Interviewer: The target is a globin domain-containing protein from Gammaproteobacteria: MNTVALFNDSFEKCLHGRYSTFFERFYRNFEQRQPEVRRMFQGTDVQRRYDMFEESILILVDYSANGTASENLERLATLHTSKGATPEMFDEWMDALIQTLREVDPQFDDNAEFAWRDILSTGLEYLKNSARVAIQKSS

The starting nanobody, numbered sequentially along its chain, is: QVQLQESGGGLVEAGGSLRLSCLGSGLNIGGGNTGWFRQAPGKEREFVASINGRSSSTNYADSVKGRFTISRDNAKNTVYLQMSSLKPEDTAVYYCAGRSSDLRIVWGQGTQVTVSS

Folding the sequences together gives this model.
Amino acid sequence: MNTVALFNDSFEKCLHGRYSTFFERFYRNFEQRQPEVRRMFQGTDVQRRYDMFEESILILVDYSANGTASENLERLATLHTSKGATPEMFDEWMDALIQTLREVDPQFDDNAEFAWRDILSTGLEYLKNSARVAIQKSS
Amino acid sequence: QVQLQESGGGLVEAGGSLRLSCLGSGLNIGGGNTGWFRQAPGKEREFVASINGRSSSTNYADSVKGRFTISRDNAKNTVYLQMSSLKPEDTAVYYCAGRSSDLRIVWGQGTQVTVSS
Repeated sequence: MNTVALFNDSFEKCLHGRYSTFFERFYRNFEQRQPEVRRMFQGTDVQRRYDMFEESILILVDYSANGTASENLERLATLHTSKGATPEMFDEWMDALIQTLREVDPQFDDNAEFAWRDILSTGLEYLKNSARVAIQKSS
Repeated sequence: QVQLQESGGGLVEAGGSLRLSCLGSGLNIGGGNTGWFRQAPGKEREFVASINGRSSSTNYADSVKGRFTISRDNAKNTVYLQMSSLKPEDTAVYYCAGRSSDLRIVWGQGTQVTVSS
């Protein structure tokens, strides 16, 4: 099975054309895992939050394909560190995403989970490292 | 041709430790993620842990955080799962999964871990 094909099929099935329901469930799951998320998005309207979520996934996918940090990934890293994001929050973001995918897609299985974790993990590590560096500088 | 082979499973008492190995043949574990999944009797297979072969980024299921450690040795083309503070609930067949150079998912045959009370 091809990880890119599995990811693309899952993304199209779950997110493309199902935006509001998926994102509402995702943010509920994420906030339950990481209550600090609620404070970080106070004052950000719902549509903006949905746009940021989709954009983040596309930037992480681009990093996986190219293997080098893009200007967009660096900007995403800076944005999140400016809002106080921690390495743990990115782990909880990934776990909430997998949880939500399993909730909305009865056919979501181990192959799909492996594909999502594989495609997004290198970009998430970039963000986690940026957060670690920012924390060290602010102490 | 391209395969992953798990080893290190066995019978261990609750509270004990065990180290699993996942050896790649025809597959470079340094080129992508390698993950451990497990399947307990009568249950669906579930994610346990993963490690990125390039960055060493790790992720763990909530049920094993603090007890299991995933690591890698690229020179030996091997990923390890160090399991500590084992519980009867950890009894399962443990599978490793990896990504081949053509982006296909490769699963190992599994290794049995049995934790006695």

Designer: All structures and binding changes here are computational predictions, not observations.

Interviewer: What does N33I in the binder's CDR1 do?

Designer: Predicted binding is greatly improved, making this the current lead. Asn33 hydrogen-bonds to the target's Ser121 and Arg117 backbone. Isoleucine gives up those bonds to rest against target Phe114 and Arg117, keeping the packing and backbone hydrogen bond with Asp118. Binder Asn59 also gains a hydrogen bond to target Asp91. The aromatic ring and arginine's hydrocarbon stem probably suit a nonpolar neighbor.

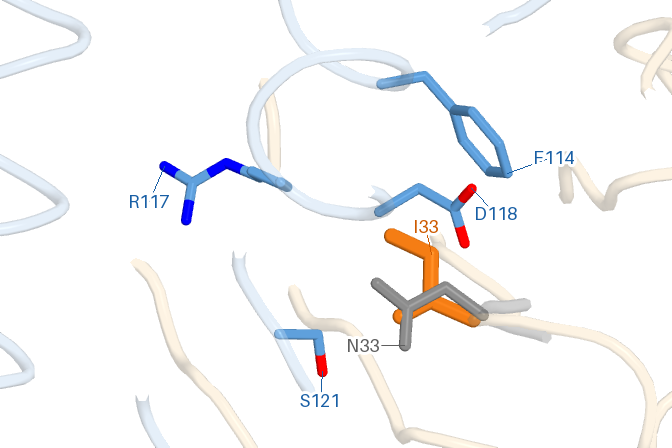
N33I beside target Phe114, Arg117, Asp118 and Ser121, with the old side chain gray, the new one orange and target residues blue. Only one of the repeated predictions is pictured each time, with dashes for its possible hydrogen bonds; the text goes by what most predictions agree on, which may be fewer bonds.

Interviewer: And G35E, also in CDR1?

Designer: It ranks far lower. Gly35 only grazes target Phe114, and with glutamate no reliable complex emerges. There may be little room for a side chain, especially a charged one, beside that ring.

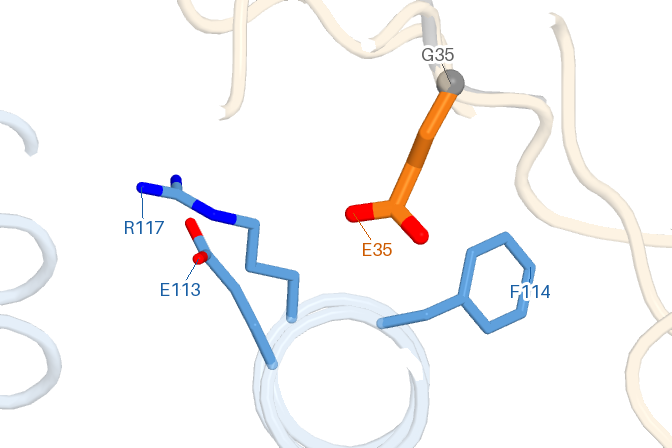
G35E overlaid on the lead's pose, near target Glu113, Phe114 and Arg117.

Interviewer: How does D102G in CDR3 fare?

Designer: The predicted effect is strongly negative, and the binder's placement becomes uncertain. Asp102 merely brushes target Asn2, so contacts don't explain this. Glycine might make the loop too flexible.

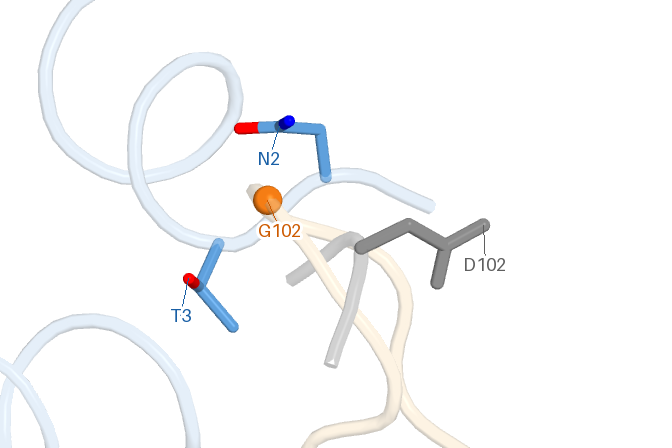
D102G overlaid on the lead's pose, near target Asn2 and Thr3.

Interviewer: What about I33N/R104S/I105V, spanning CDR1 and CDR3?

Designer: This candidate is heavily disfavored and has no dependable docking. In the current lead, Arg104 lies against target Met1, and Ile105 against target Thr3, Leu6, Asn111 and Phe114. Shortening both while reverting Ile33 plausibly thins the packing, but no single change can be blamed.

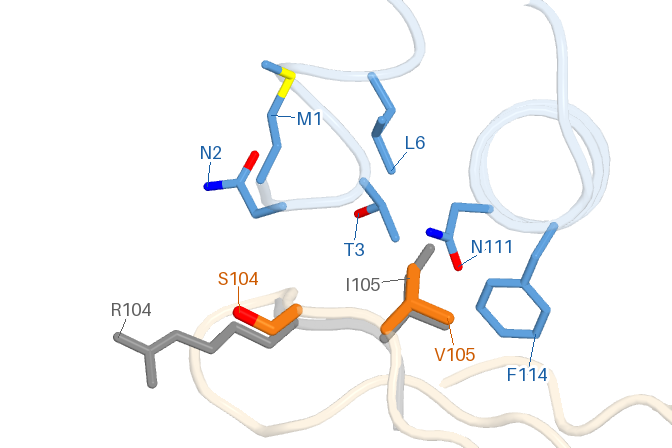
I105V and R104S with target Met1, Asn2, Thr3, Leu6, Asn111 and Phe114.

Interviewer: What happens with G32N in CDR1?

Designer: Predicted binding is sharply reduced. Either residue makes only marginal contact with target Asp118, but elsewhere the binder loses Ile33's backbone hydrogen bond to Asp118, Asn59's bond to Asp91 and Arg99's packing against Phe114. Its Leu103 does gain contact with target Asn2. Glycine may allow a loop shape that seats the other residues.

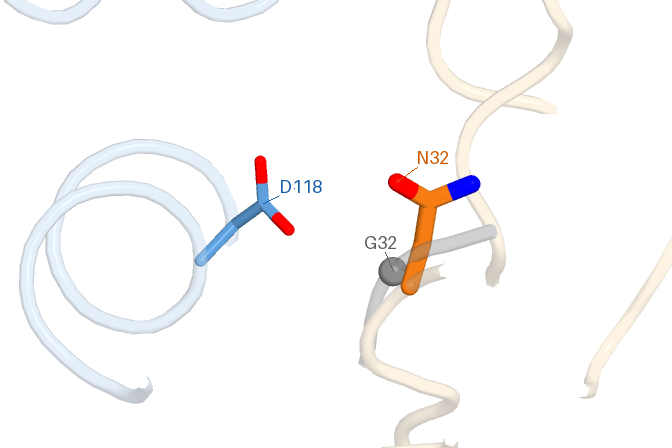
G32N beside target Asp118.

Interviewer: And N59R in CDR2?

Designer: It is expected to hurt considerably. Asn59's hydrogen bond to target Asp91 becomes a packing contact, and the arginine forms a salt bridge with target Asp95. However, it also approaches target Arg117, while binder Phe47 loses contact with target Glu113. Repulsion between the arginines may outweigh the new bridge.

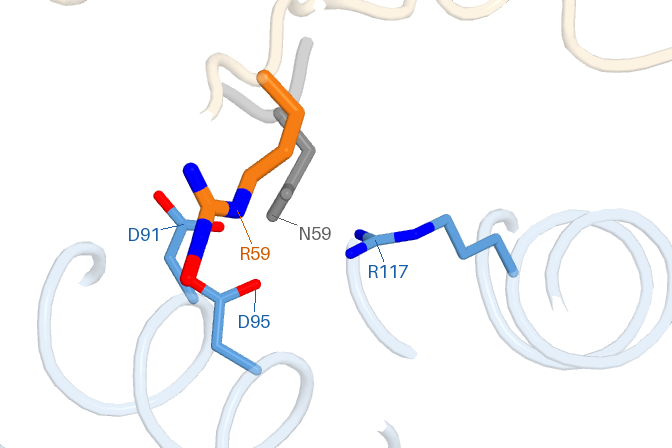
N59R among target Asp91, Asp95 and Arg117.

Interviewer: Where does G98F in CDR3 rank?

Designer: Far below the current lead. Gly98 sits just within reach of target Phe114, and the variant cannot be placed with confidence. Aromatic rings can pack well together, but this spot probably lacks space for another.

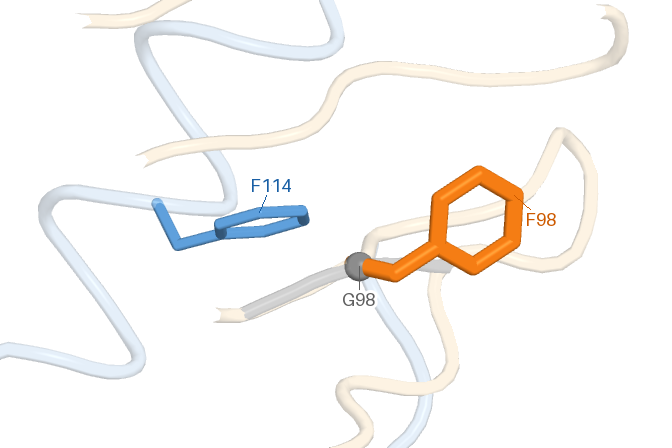
G98F overlaid on the lead's pose, beside target Phe114.

Interviewer: What does I33F do?

Designer: The calculation strongly disfavors it. Isoleucine's fit against target Phe114, Arg117 and Asp118 gives way to an uncertain arrangement. Since asparagine also ranks lower, the site seems to prefer a side chain that is both nonpolar and compact.

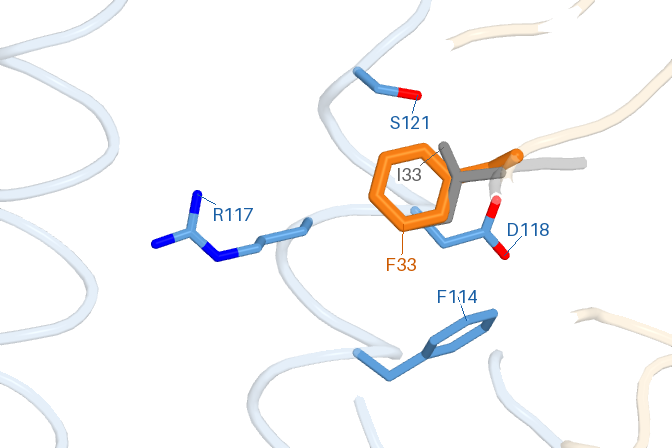
I33F with target Phe114, Arg117, Asp118 and Ser121.

Interviewer: How about I33N/S56G/R104G, one change in each CDR?

Designer: Predicted binding is much reduced, with no trustworthy complex. Binder Ser56 has no steady target contact to lose, but Ile33 and Arg104 normally lean on target Phe114 and Met1, respectively. Lost packing and looser loops could both contribute.

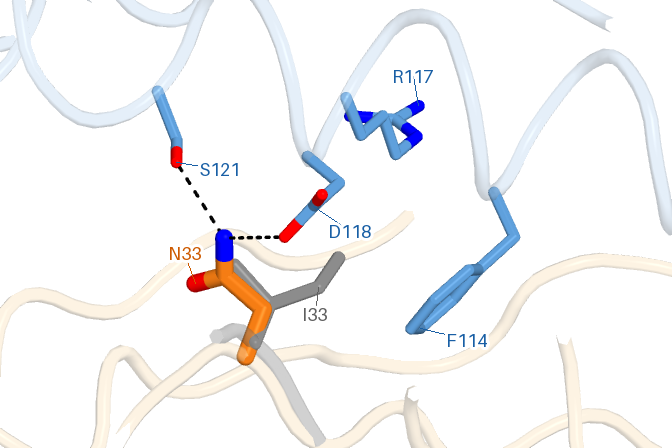
I33N with target Phe114, Arg117, Asp118 and Ser121.

Interviewer: And T58S/L103H/I105R, in CDR2 and CDR3?

Designer: This candidate ranks far lower, and its position is unresolved. In the current lead, Thr58 skims target Asp91 and Lys128, Leu103 hydrogen-bonds through its backbone to target Thr3, and Ile105 rests on target Phe114 and its neighbors. Arginine in that largely nonpolar patch is a plausible culprit, though its effect isn't isolated.

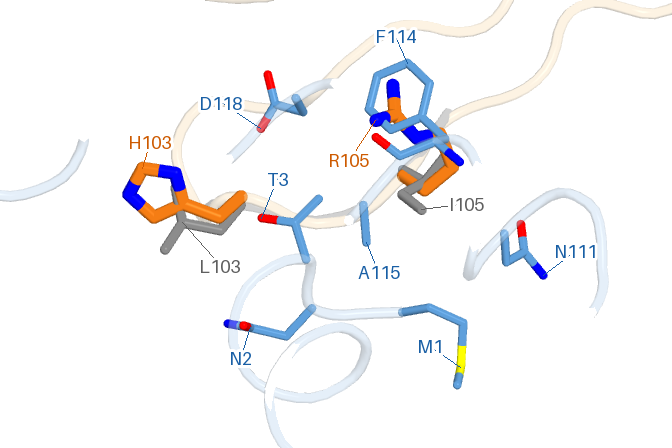
I105R and L103H overlaid on the lead's pose, near target residues including Thr3, Asn111 and Phe114.

Interviewer: What comes of S57G in CDR2?

Designer: The predicted effect is positive, so it joins N33I in the current lead. Ser57 packs against and hydrogen-bonds to target Glu125, whereas glycine hardly reaches it. Losing contacts doesn't explain a gain; perhaps glycine lets the loop turn with less strain.

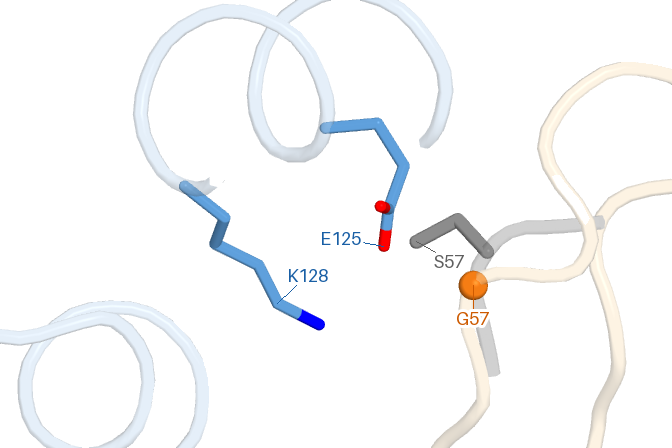
S57G near target Glu125 and Lys128.

Interviewer: And N52Y in the same loop?

Designer: It is expected to hurt badly. Asn52 hydrogen-bonds to target Ser121, and tyrosine yields no convincing complex. Its ring is probably too bulky to take over a short polar contact so close to the helix.

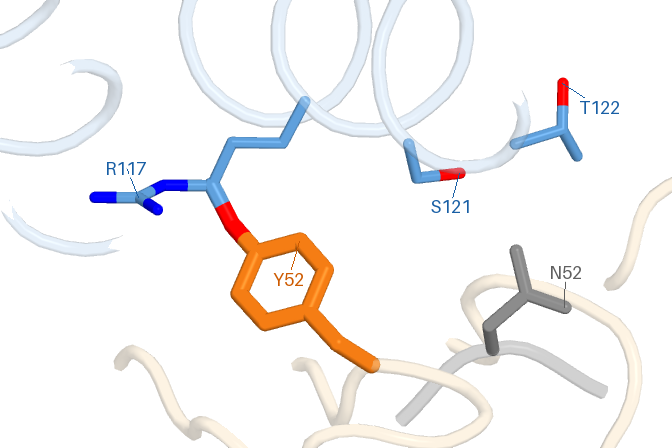
N52Y with target Arg117, Ser121 and Thr122.

Interviewer: How does S55F/R104N/I105L, in CDR2 and CDR3, compare?

Designer: It ranks higher and becomes the current lead. Phe55 keeps serine's contact with target Glu125 and extends to Thr122. Asn104 still lies against target Met1. Leu105 retains the backbone hydrogen bond to Met1 and packing with target Asn111 and Phe114, but leaves Thr3. Elsewhere, binder Asn52 gains contact with Glu125, while binder Asn59 loses a hydrogen bond to target Arg117. The ring's broader coverage of the helix may help, but the credit cannot be divided among the changes.

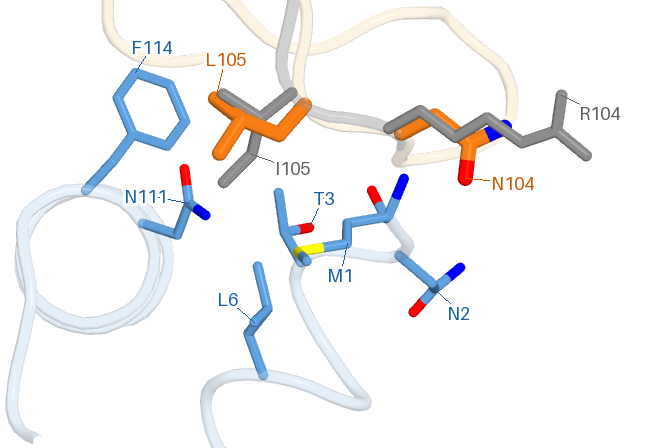
I105L and R104N with target Met1, Asn2, Thr3, Leu6, Asn111 and Phe114.

Interviewer: What about D102E?

Designer: Predicted binding is essentially unchanged, so the current lead keeps Asp102. Both acids scarcely meet target Asn2. Given the glycine result, the loop may need a negative charge here, or simply a less flexible backbone.

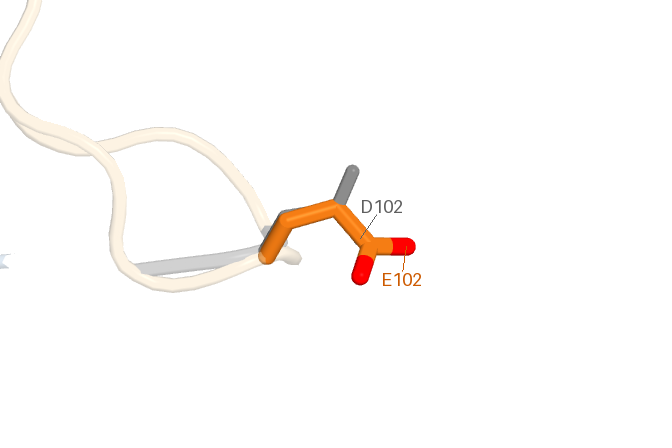
D102E, with no target residue close enough to be drawn.

Interviewer: What is the effect of G32R/I33M/G98W?

Designer: The predicted effect is very negative, leaving no credible placement. Large side chains replace glycines beside target Asp118 and Phe114, and flexible methionine replaces the well-packed Ile33. Crowding would fit the G32N and G98F results, but methionine cannot be judged separately.

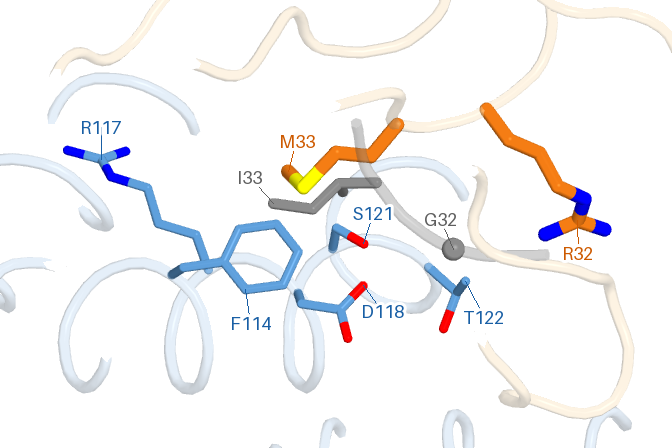
I33M and G32R with target Phe114, Arg117, Asp118, Ser121 and Thr122.

Interviewer: And G57R/N104D/L105K?

Designer: It is strongly disfavored, and its bound geometry is uncertain. Charges replace Gly57 near target Glu125, Asn104 against target Met1, and Leu105 against target Asn111 and Phe114. Burying lysine at 105 could be costly, as suspected for arginine, though both come with other changes.

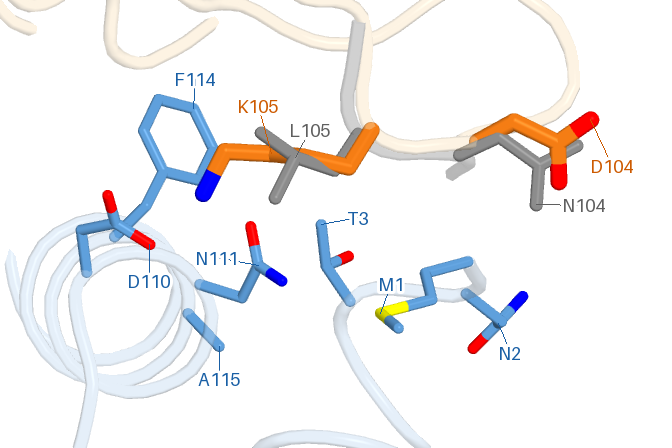
L105K and N104D overlaid on the lead's pose, near target residues including Met1, Asn111 and Phe114.

Interviewer: Which design ranks highest overall?

Designer: The one carrying N33I/S55F/S57G/R104N/I105L. Its predicted binding is greatly improved over the start, and its interface is modelled with confidence.

Its sequence is: QVQLQESGGGLVEAGGSLRLSCLGSGLNIGGGITGWFRQAPGKEREFVASINGRFSGTNYADSVKGRFTISRDNAKNTVYLQMSSLKPEDTAVYYCAGRSSDLNLVWGQGTQVTVSS

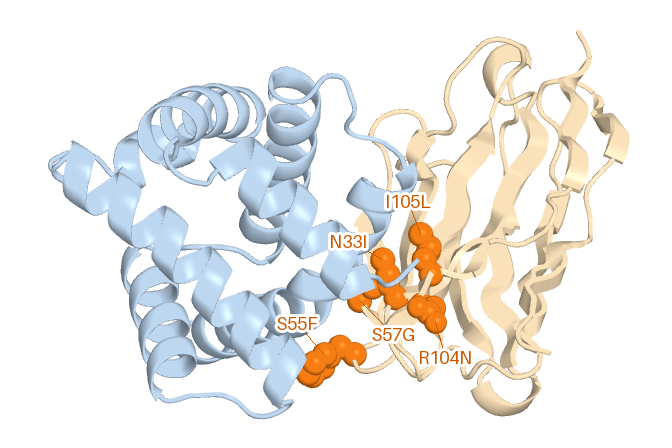
The final complex, with the target pale blue, the binder pale orange and side chains that differ from the start as orange spheres.

Interviewer: What does this target want from a binder?

Designer: The predictions favor nonpolar cover around target Phe114, supplied by the binder's compact Ile33, Phe37, Ala97 and a leucine or isoleucine at 105.

Polar contacts surround that core, although most are never varied here. Binder Arg45, Arg99, Asp62 and Lys65 form salt bridges with target Asp110, Asp118, Arg33 and Glu92, respectively. Binder Trp107 hydrogen-bonds to target Asn111, and the CDR3 backbone pairs with target Met1 and Thr3. In CDR2, the favored design keeps short hydrogen-bonding asparagines at 52 and 59, with glycine at 57 and, less certainly, phenylalanine at 55.

The calculations argue for keeping binder glycines 32, 35 and 98 and an acid at 102. They disfavor rings at 33 and 52, arginine at 59 near target Arg117, and probably a positive charge at 105.